Mutations in a nanobody modelled against a cysteine methyltransferase

The target was a cysteine methyltransferase from an Actinomycetes bacterium, possibly a single domain of it.

Target sequence: MLDIIRSLREGEVVTYGDIAHDAGYPGLARHVGHLLASTNEALAWWRVVNSMGRLVPGSEAEQRALLAAEGVLCAGDRVRSANYGRFSSRS

Starting nanobody, numbered sequentially along the chain: QVQLVESGGALVQPGGSLRLSCAASGFISNINRMRWYRQAPGKEREWVAGMTVAENPTSYEDSVKGRFTISRDDARNTVYLQMNSLKPEDTAVYYCNVKMSQQYWGQGTQVTVSS

The predicted pose of the binder on its target:
């Protein structure tokens, strides 16, 4: 799971479920959320949202600002579109 | 086990500048996110600025962008908020926040912008 999160790039948004699936543990999306919340490792936490595109509770304003700097569009507390990943509208 | 002490809050005239400091004791080397919040009387506490260790991005609330700058000095375990072109609406108690496995808050420092 950590290697997948480390590989996320500017303008890429994925879900907790996407990370769990790519790590070979489909259905463990909550475990990814706990890992991000509890790790001491400096990870690009702002690039991970839930399956509905909802931003991290309690960090919405900060996450939105970080995502906006990467060209990711949000509507309220949800990701609307990104350049790469789950919410990409490109091509 | 992390303790945060803010300082530098003062009364300042509109257009003035102020630099807030947040000194951390304890395990500052494990901090992933450093933030400043503010709370004006009768309002909810709001996020103002943030710095994330991963890739070192800084971010700002729209109303302070271009006027406020967050920075840090790792050797001194200190986070700063440089505030320029201050406005009366910037009047608030400013709080330092750091996140590791859990969040830690300082007690706040009062900033008052008034003529």
């Amino acid at each position: 799971m950590l290697d997948i999160i480390r590989s996320l790039r500017e303008g890429e948004v994925v879900t907790y479920g996407d990370i769990a699936h790519d790590a070979g543990y489909p259905g463990l999306a909550r475990h990814v959320g706990h890992l991000l919340a509890s790790t001491n490792e400096a990870l690009a936490w702002w690039r991970v949202v839930n399956s509905m595109g909802r931003l991290v509770p309690g960090s919405e304003a900060e996450q939105r600002a970080l995502l906006a700097a990467e060209g990711v569009l949000c509507a309220g507390d949800r990701v609307r579109s990104a350049n790469y990943g789950r919410f990409s509208s490109r091509s | 086990q992390v303790q945060l002490v803010e300082s530098g809050g003062a009364l300042v005239q509109p257009g003035g500048s102020l630099r807030l400091s947040c000194a951390a004791s304890g395990f500052i080397s494990n901090i992933n996110r450093m933030r400043w919040y503010r709370q004006a009387p009768g309002k909810e506490r709001e996020w103002v600025a943030g710095m994330t260790v991963a890739e070192n991005p800084t971010s700002y609330e729209d109303s302070v962008k271009g006027r406020f700058t967050i920075s840090r000095d790792d050797a001194r375990n200190t986070v700063y908020l440089q505030m320029n072109s201050l406005k009366p609406e910037d009047t608030a108690v400013y709080y330092c926040n750091v996140k590791m496995s859990q969040q830690y808050w300082g007690q706040g420092t009062q900033v008052t912008v008034s003529s």

All structures and effects described here were predicted by computation, and none was measured in an experiment.

The first mutant was N32Q/P57R. In CDR1, Asn32 had hydrogen-bonded to the target backbone at Thr39 and Ala42, while Pro57 in CDR2 lay against the target's Trp46 and Leu66. The mutant was predicted to bind better and became the running best. Gln32 kept the Thr39 bond and touched the target's Glu41. Arg57 still met Trp46 and formed salt bridges with the target's Glu10 and Glu70, which plausibly outweighed its closeness to the positive target residue Arg47.

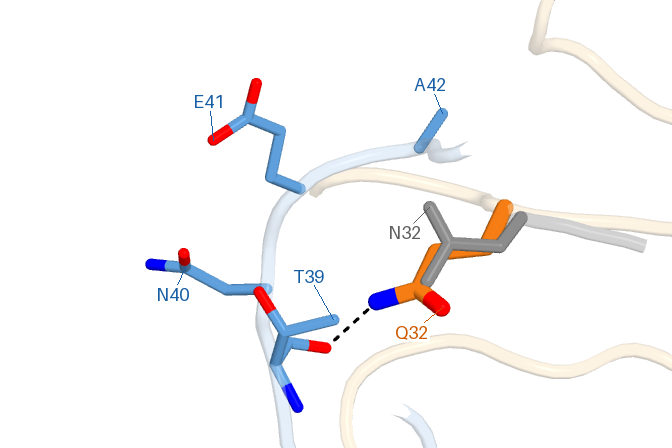
N32Q is shown with target residues Thr39 to Ala42, with the old side chain gray, the new one orange and the target blue. Only one of the repeated predictions is pictured each time, with dashes for its possible hydrogen bonds; a bond that most other predictions lack is treated as absent in the text.

A54R/S101Y replaced Ala54, which rested on the target's Ala42, Leu43 and Trp46, and Ser101 in CDR3, which grazed its Ala37. The predicted effect was strongly negative. No reliable binding mode emerged, so there were no contacts to explain the loss.

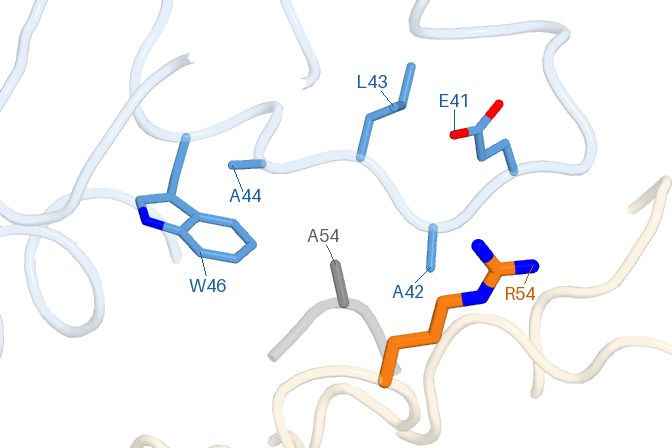
A54R is shown with target residues Glu41 to Ala44 and Trp46.

In N30Y/G50R/S59G, the binder's Asn30 and Gly50 had only brushed the target's Asn40 and Glu62, respectively, whereas its Ser59 sat against Leu66. This mutant was predicted to bind far worse and could not be placed with confidence. An arginine may have been hard to fit where glycine had been, although that mutation was not isolated.

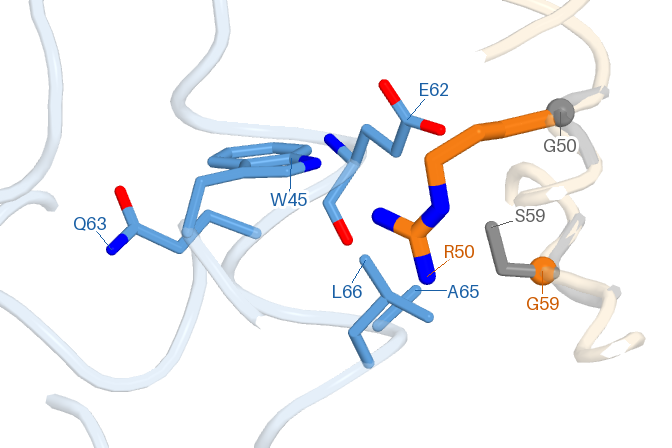
G50R and S59G are overlaid on the earlier pose, near target Trp45, Glu62 and Leu66.

T52K/K99R altered Thr52, which contacted the target's Trp46, and Lys99, which hydrogen-bonded to its Ala37 backbone. The pair was computed to be highly unfavorable, and the complex was left uncertain. Adding a positive charge beside Trp46 or reshaping the hydrogen-bond donor could each have contributed.

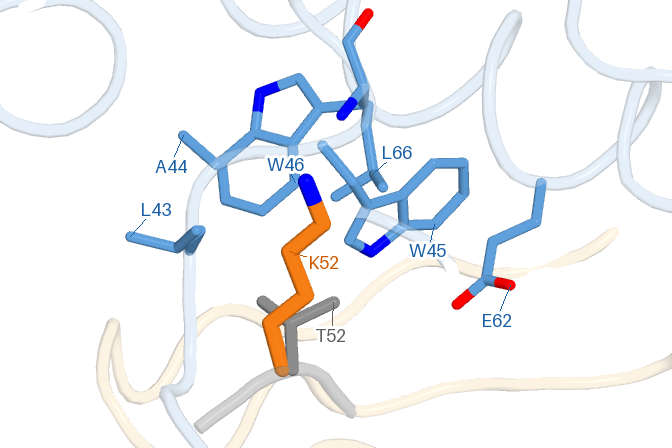
T52K is overlaid on the earlier pose, near target Trp45, Trp46, Glu62 and Leu66.

A54K/S59T changed the binder residues lying against target Ala42, Leu43 and Trp46 (Ala54) and Leu66 (Ser59). It was expected to reduce affinity. Thr59 added a contact with the target's Ala65, but Lys54 retained only Ala42. The binder's Val53 also left Ala42, and its Glu55 lost a salt bridge to target Arg47, suggesting that CDR2 had settled less favorably.

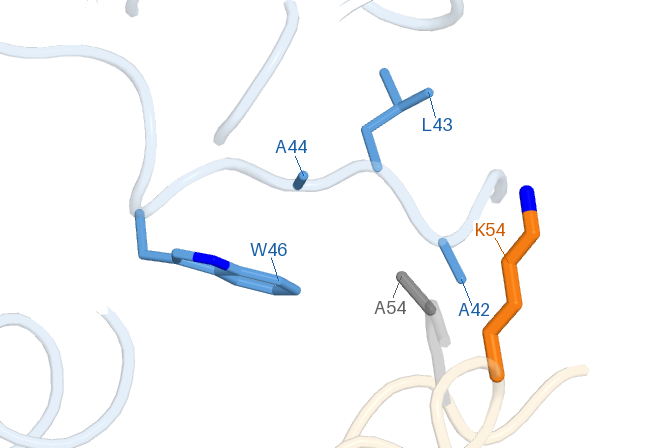
A54K is shown with target Ala42, Leu43, Ala44 and Trp46.

Q32E/A54V/E55I involved Gln32, bonded to the target's Thr39 backbone, Ala54, beside its Trp46, and Glu55, paired with its Arg47. These mutations were predicted to diminish binding sharply, and no dependable pose was found. Isoleucine could not keep the salt bridge, and a glutamate at position 32 might have been repelled by the target's Glu41.

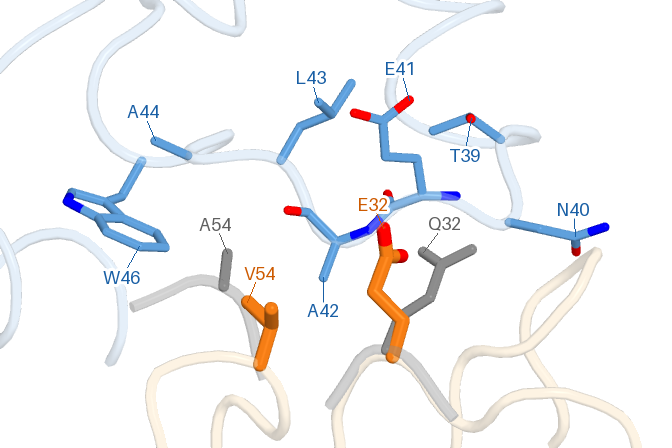
Q32E and A54V are shown with target residues Thr39 to Ala44 and Trp46.

Q32N/E55G/R57P restored the starting residues in place of Gln32 (at target Thr39 and Glu41) and Arg57 (at Glu10, Glu70 and Trp46), and removed the Glu55 side chain facing target Arg47. The mutant was predicted to bind much worse, with no settled pose. It differed from the starting nanobody, which did dock, only by E55G, pointing to a need for the salt bridge or for a less flexible loop than glycine allows.

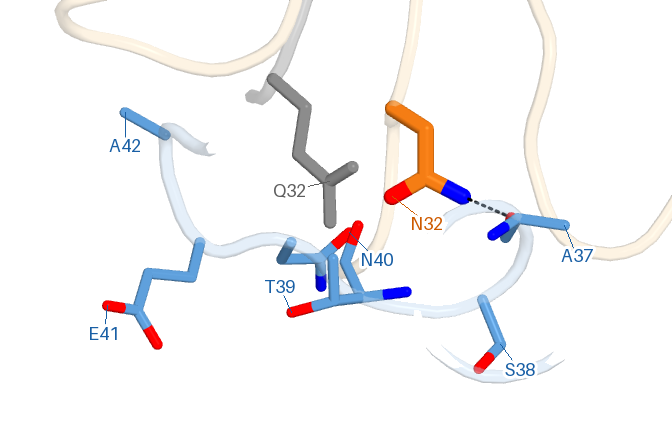
Q32N is shown with target residues Ala37 to Ala42.

Q32I/R57A put nonpolar side chains in place of Gln32, which bonded to target Thr39, and Arg57, which bridged to Glu10 and Glu70. The predicted effect was strongly negative, and the binder's placement was unresolved. Neither new side chain could supply those polar interactions, a likely cause.

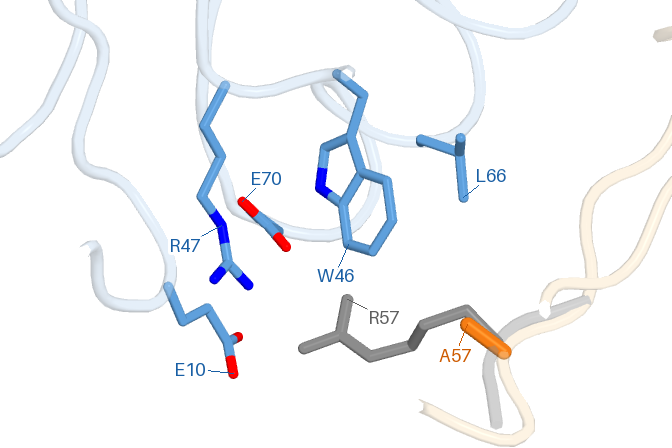
R57A is overlaid on the earlier pose, near target Glu10, Trp46, Arg47 and Glu70.

R57P/T58I/Q102G exchanged Arg57, at the target's Glu10 and Glu70, along with two residues that had no persistent target contact. It was computed to be unfavorable. Pro57 lay against the target's Trp46 and Leu66 as at the start, and the binder's Arg33 regained a salt bridge to Glu62. Losing the Arg57 salt bridges was the most evident explanation.

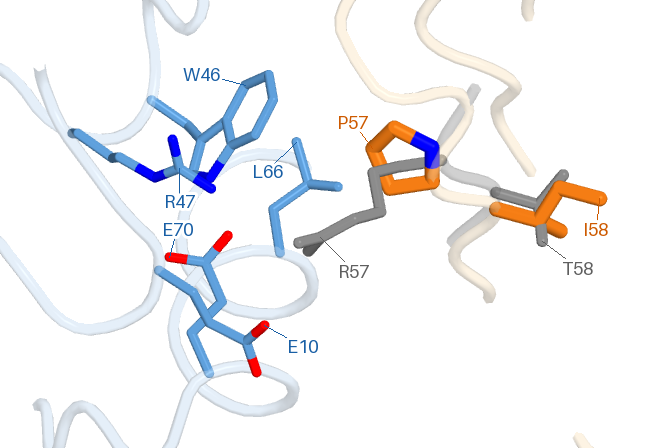
R57P and T58I are shown with target Glu10, Trp46, Arg47, Leu66 and Glu70.

G50N/T52Y enlarged Gly50, marginally in contact with target Glu62, and Thr52, next to target Trp46. Affinity was expected to fall steeply. No credible complex was obtained, perhaps because these side chains crowded the base of CDR2.

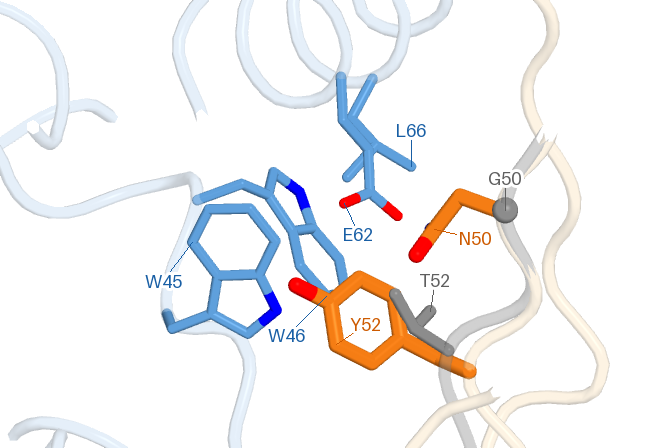
T52Y and G50N are overlaid on the earlier pose, near target Trp45, Trp46, Glu62 and Leu66.

T52E/A54R replaced Thr52 and Ala54, which both touched the target's Trp46, with Ala54 also meeting Ala42 and Leu43. The pair was predicted to boost binding and became the running best. Glu52 hydrogen-bonded to the target's Trp45 and lay along Trp45, Trp46 and Leu66, despite the nearby negative Glu62. Arg54 kept the alanine's contacts, added Ala44 and reached the backbone of target Arg6. Both long side chains apparently combined nonpolar contact with a polar anchor. Since A54R had fared badly alongside S101Y, its effect seemed to depend on the accompanying mutations.

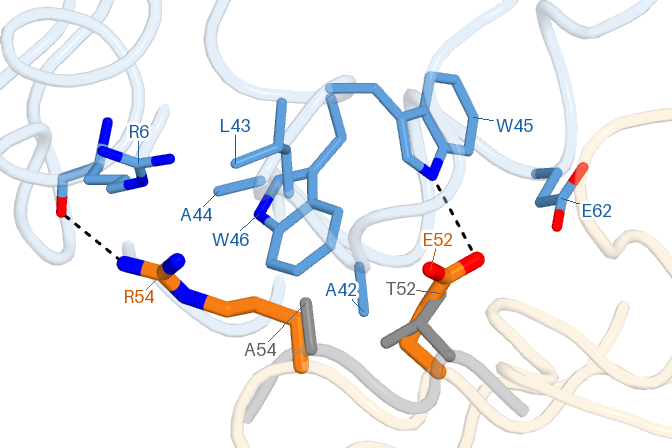
A54R and T52E are shown with target Arg6, Ala42 to Trp46 and Glu62.

In N30T/R35T/S101I, Asn30 and Ser101 had made only light contact within the target's Ala37 to Asn40 stretch, while Arg35 formed a salt bridge with its Glu62. The mutant was predicted to bind far worse and gave no trustworthy pose. Removing that charge pair was a plausible contributor.

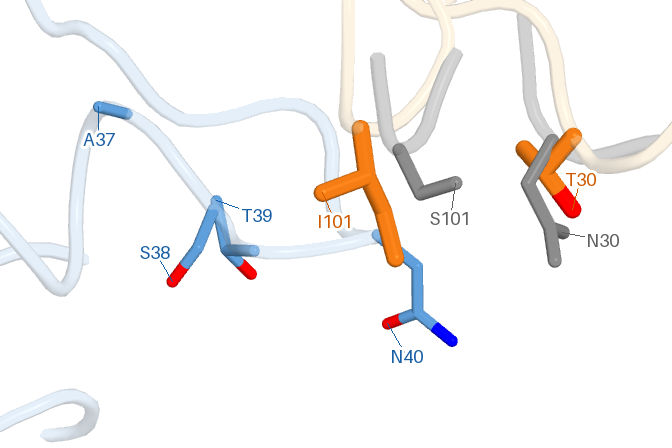
S101I and N30T are overlaid on the earlier pose, near target residues Ala37 to Asn40.

N30D/R33K/S59L changed Asn30, at the edge of target Asn40, Arg33, against Trp45, and Ser59, against Leu66. The combination was computed to be very unfavorable. With the binding mode undefined, the cause could not be traced.

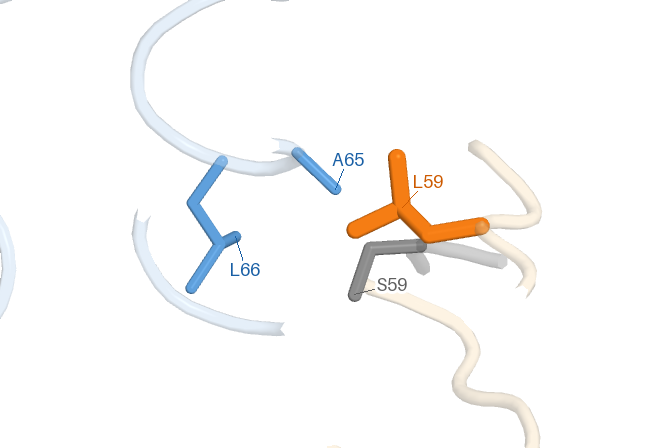
S59L is shown with target Ala65 and Leu66.

R33K/R57K/S59G shortened Arg33, on the target's Trp45, Arg57, now at its Glu70 and Leu66 backbone, and Ser59, also on Leu66. It was predicted to diminish binding. Lys33 paired with the target's Glu62 and Lys57 with Glu10 and Glu70, but the Trp45 contact and the Leu66 backbone bond were lost, and Gly59 only skimmed the surface. Positive charge alone apparently did not make up for the looser fit.

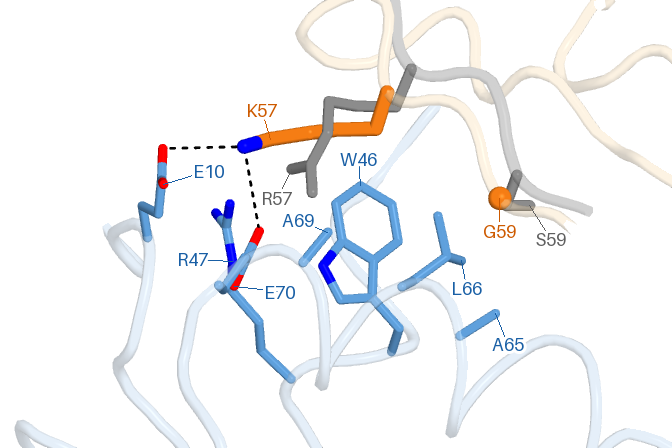
R57K and S59G are shown with target residues including Glu10, Trp46, Leu66 and Glu70.

N30T/R33K paired a change at Asn30, which brushed target Asn40, with one at Arg33, which lay on Trp45. The predicted effect was strongly negative. Thr30 remained peripheral, Lys33 hardly reached Trp45 or Glu62, and the binder's Val53 lost target Ala42. Arginine's flat guanidinium group probably suited the tryptophan ring better, although N30T may have shared in the loss.

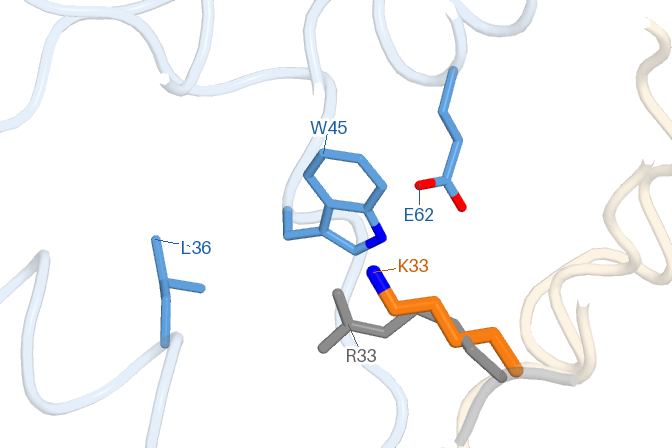
R33K is shown with target Leu36, Trp45 and Glu62.

R35I/K99R replaced Arg35, paired with target Glu62, and Lys99, bonded to the target's Ala37 backbone. It was expected to reduce affinity greatly, and no convincing pose resulted. Both mutants lacking Arg35 had now fared badly, as had both carrying K99R, so either change could have been responsible.

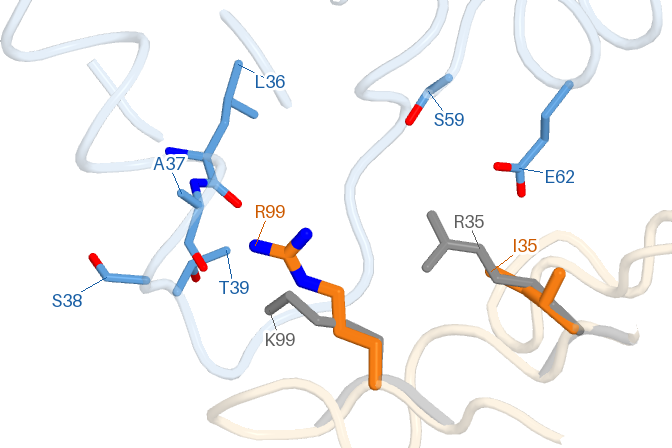
K99R and R35I are overlaid on the earlier pose, near target residues including Ala37 and Glu62.

R33N/R54K/R57Y removed the arginines that engaged the target's Trp45, its Arg6 backbone and Ala42 to Ala44 loop, and its Glu70, respectively. This mutant was predicted to bind far worse and could not be reliably positioned. Several anchors were probably weakened at once.

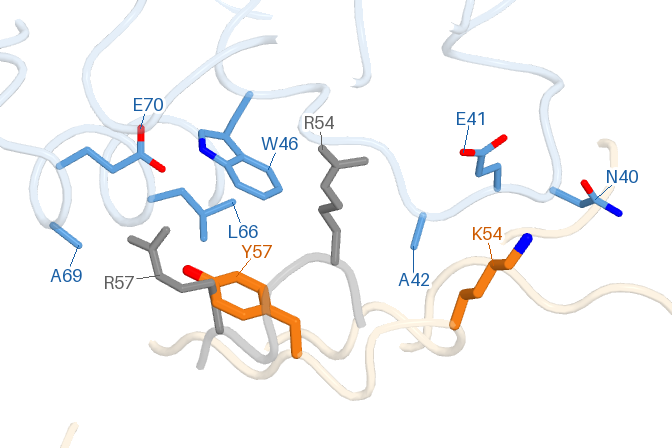
R57Y and R54K are shown with target residues including Ala42, Trp46, Leu66 and Glu70.

V53S/S101Y/Q103E changed Val53, on the target's Ala42, Ser101, lightly touching its Ala37 to Asn40, and Gln103, which had no steady contact. The mutations were expected to enhance affinity and were retained. Ser53 made only slight contact with Ala42, and Glu103 stayed clear of the target. Tyr101 settled against the target's Asn40, as did the binder's Gln32, while Arg57 regained Trp46. Fuller coverage of Asn40 may explain the gain, although S101Y was not isolated and had earlier been part of an unfavorable pair.

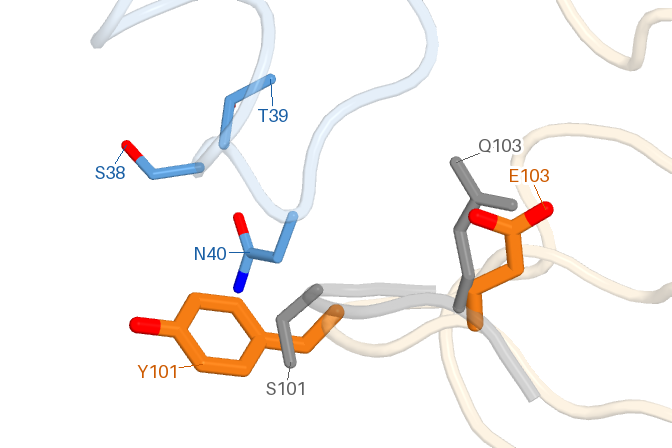
S101Y and Q103E are shown with target Ser38, Thr39 and Asn40.

This mutant was the best overall. It carried N32Q/T52E/V53S/A54R/P57R/S101Y/Q103E, had a confidently modelled interface and was predicted to bind far better than the starting nanobody.

Final sequence: QVQLVESGGALVQPGGSLRLSCAASGFISNIQRMRWYRQAPGKEREWVAGMESRENRTSYEDSVKGRFTISRDDARNTVYLQMNSLKPEDTAVYYCNVKMYQEYWGQGTQVTVSS

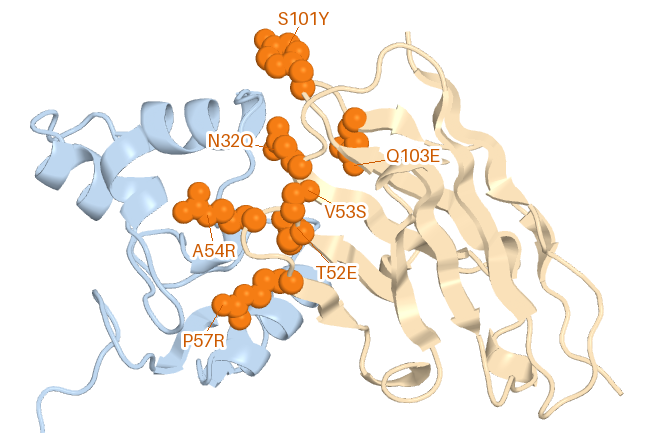
The final complex is shown with the target pale blue, the binder pale orange and the side chains that differ from the start as orange spheres.

The predictions favored a binder that covered the target's Trp45 and Trp46 with long side chains ending in polar groups: Arg33, Glu52, Arg54 and Arg57. Around this center they favored complementary charges, with binder Arg35 at target Glu62, Glu55 at Arg47, and Arg57 at Glu10 and Glu70. Gln32 and Tyr101 suited the target loop around Asn40, while framework Trp47 and the small Ser59 lay against the helix spanning target Ala61 to Leu66. Although mostly examined in combination, the changes to avoid appeared to be removing those salt bridges, substituting lysine for the interface arginines, enlarging Gly50, and placing lysine or tyrosine at binder position 52.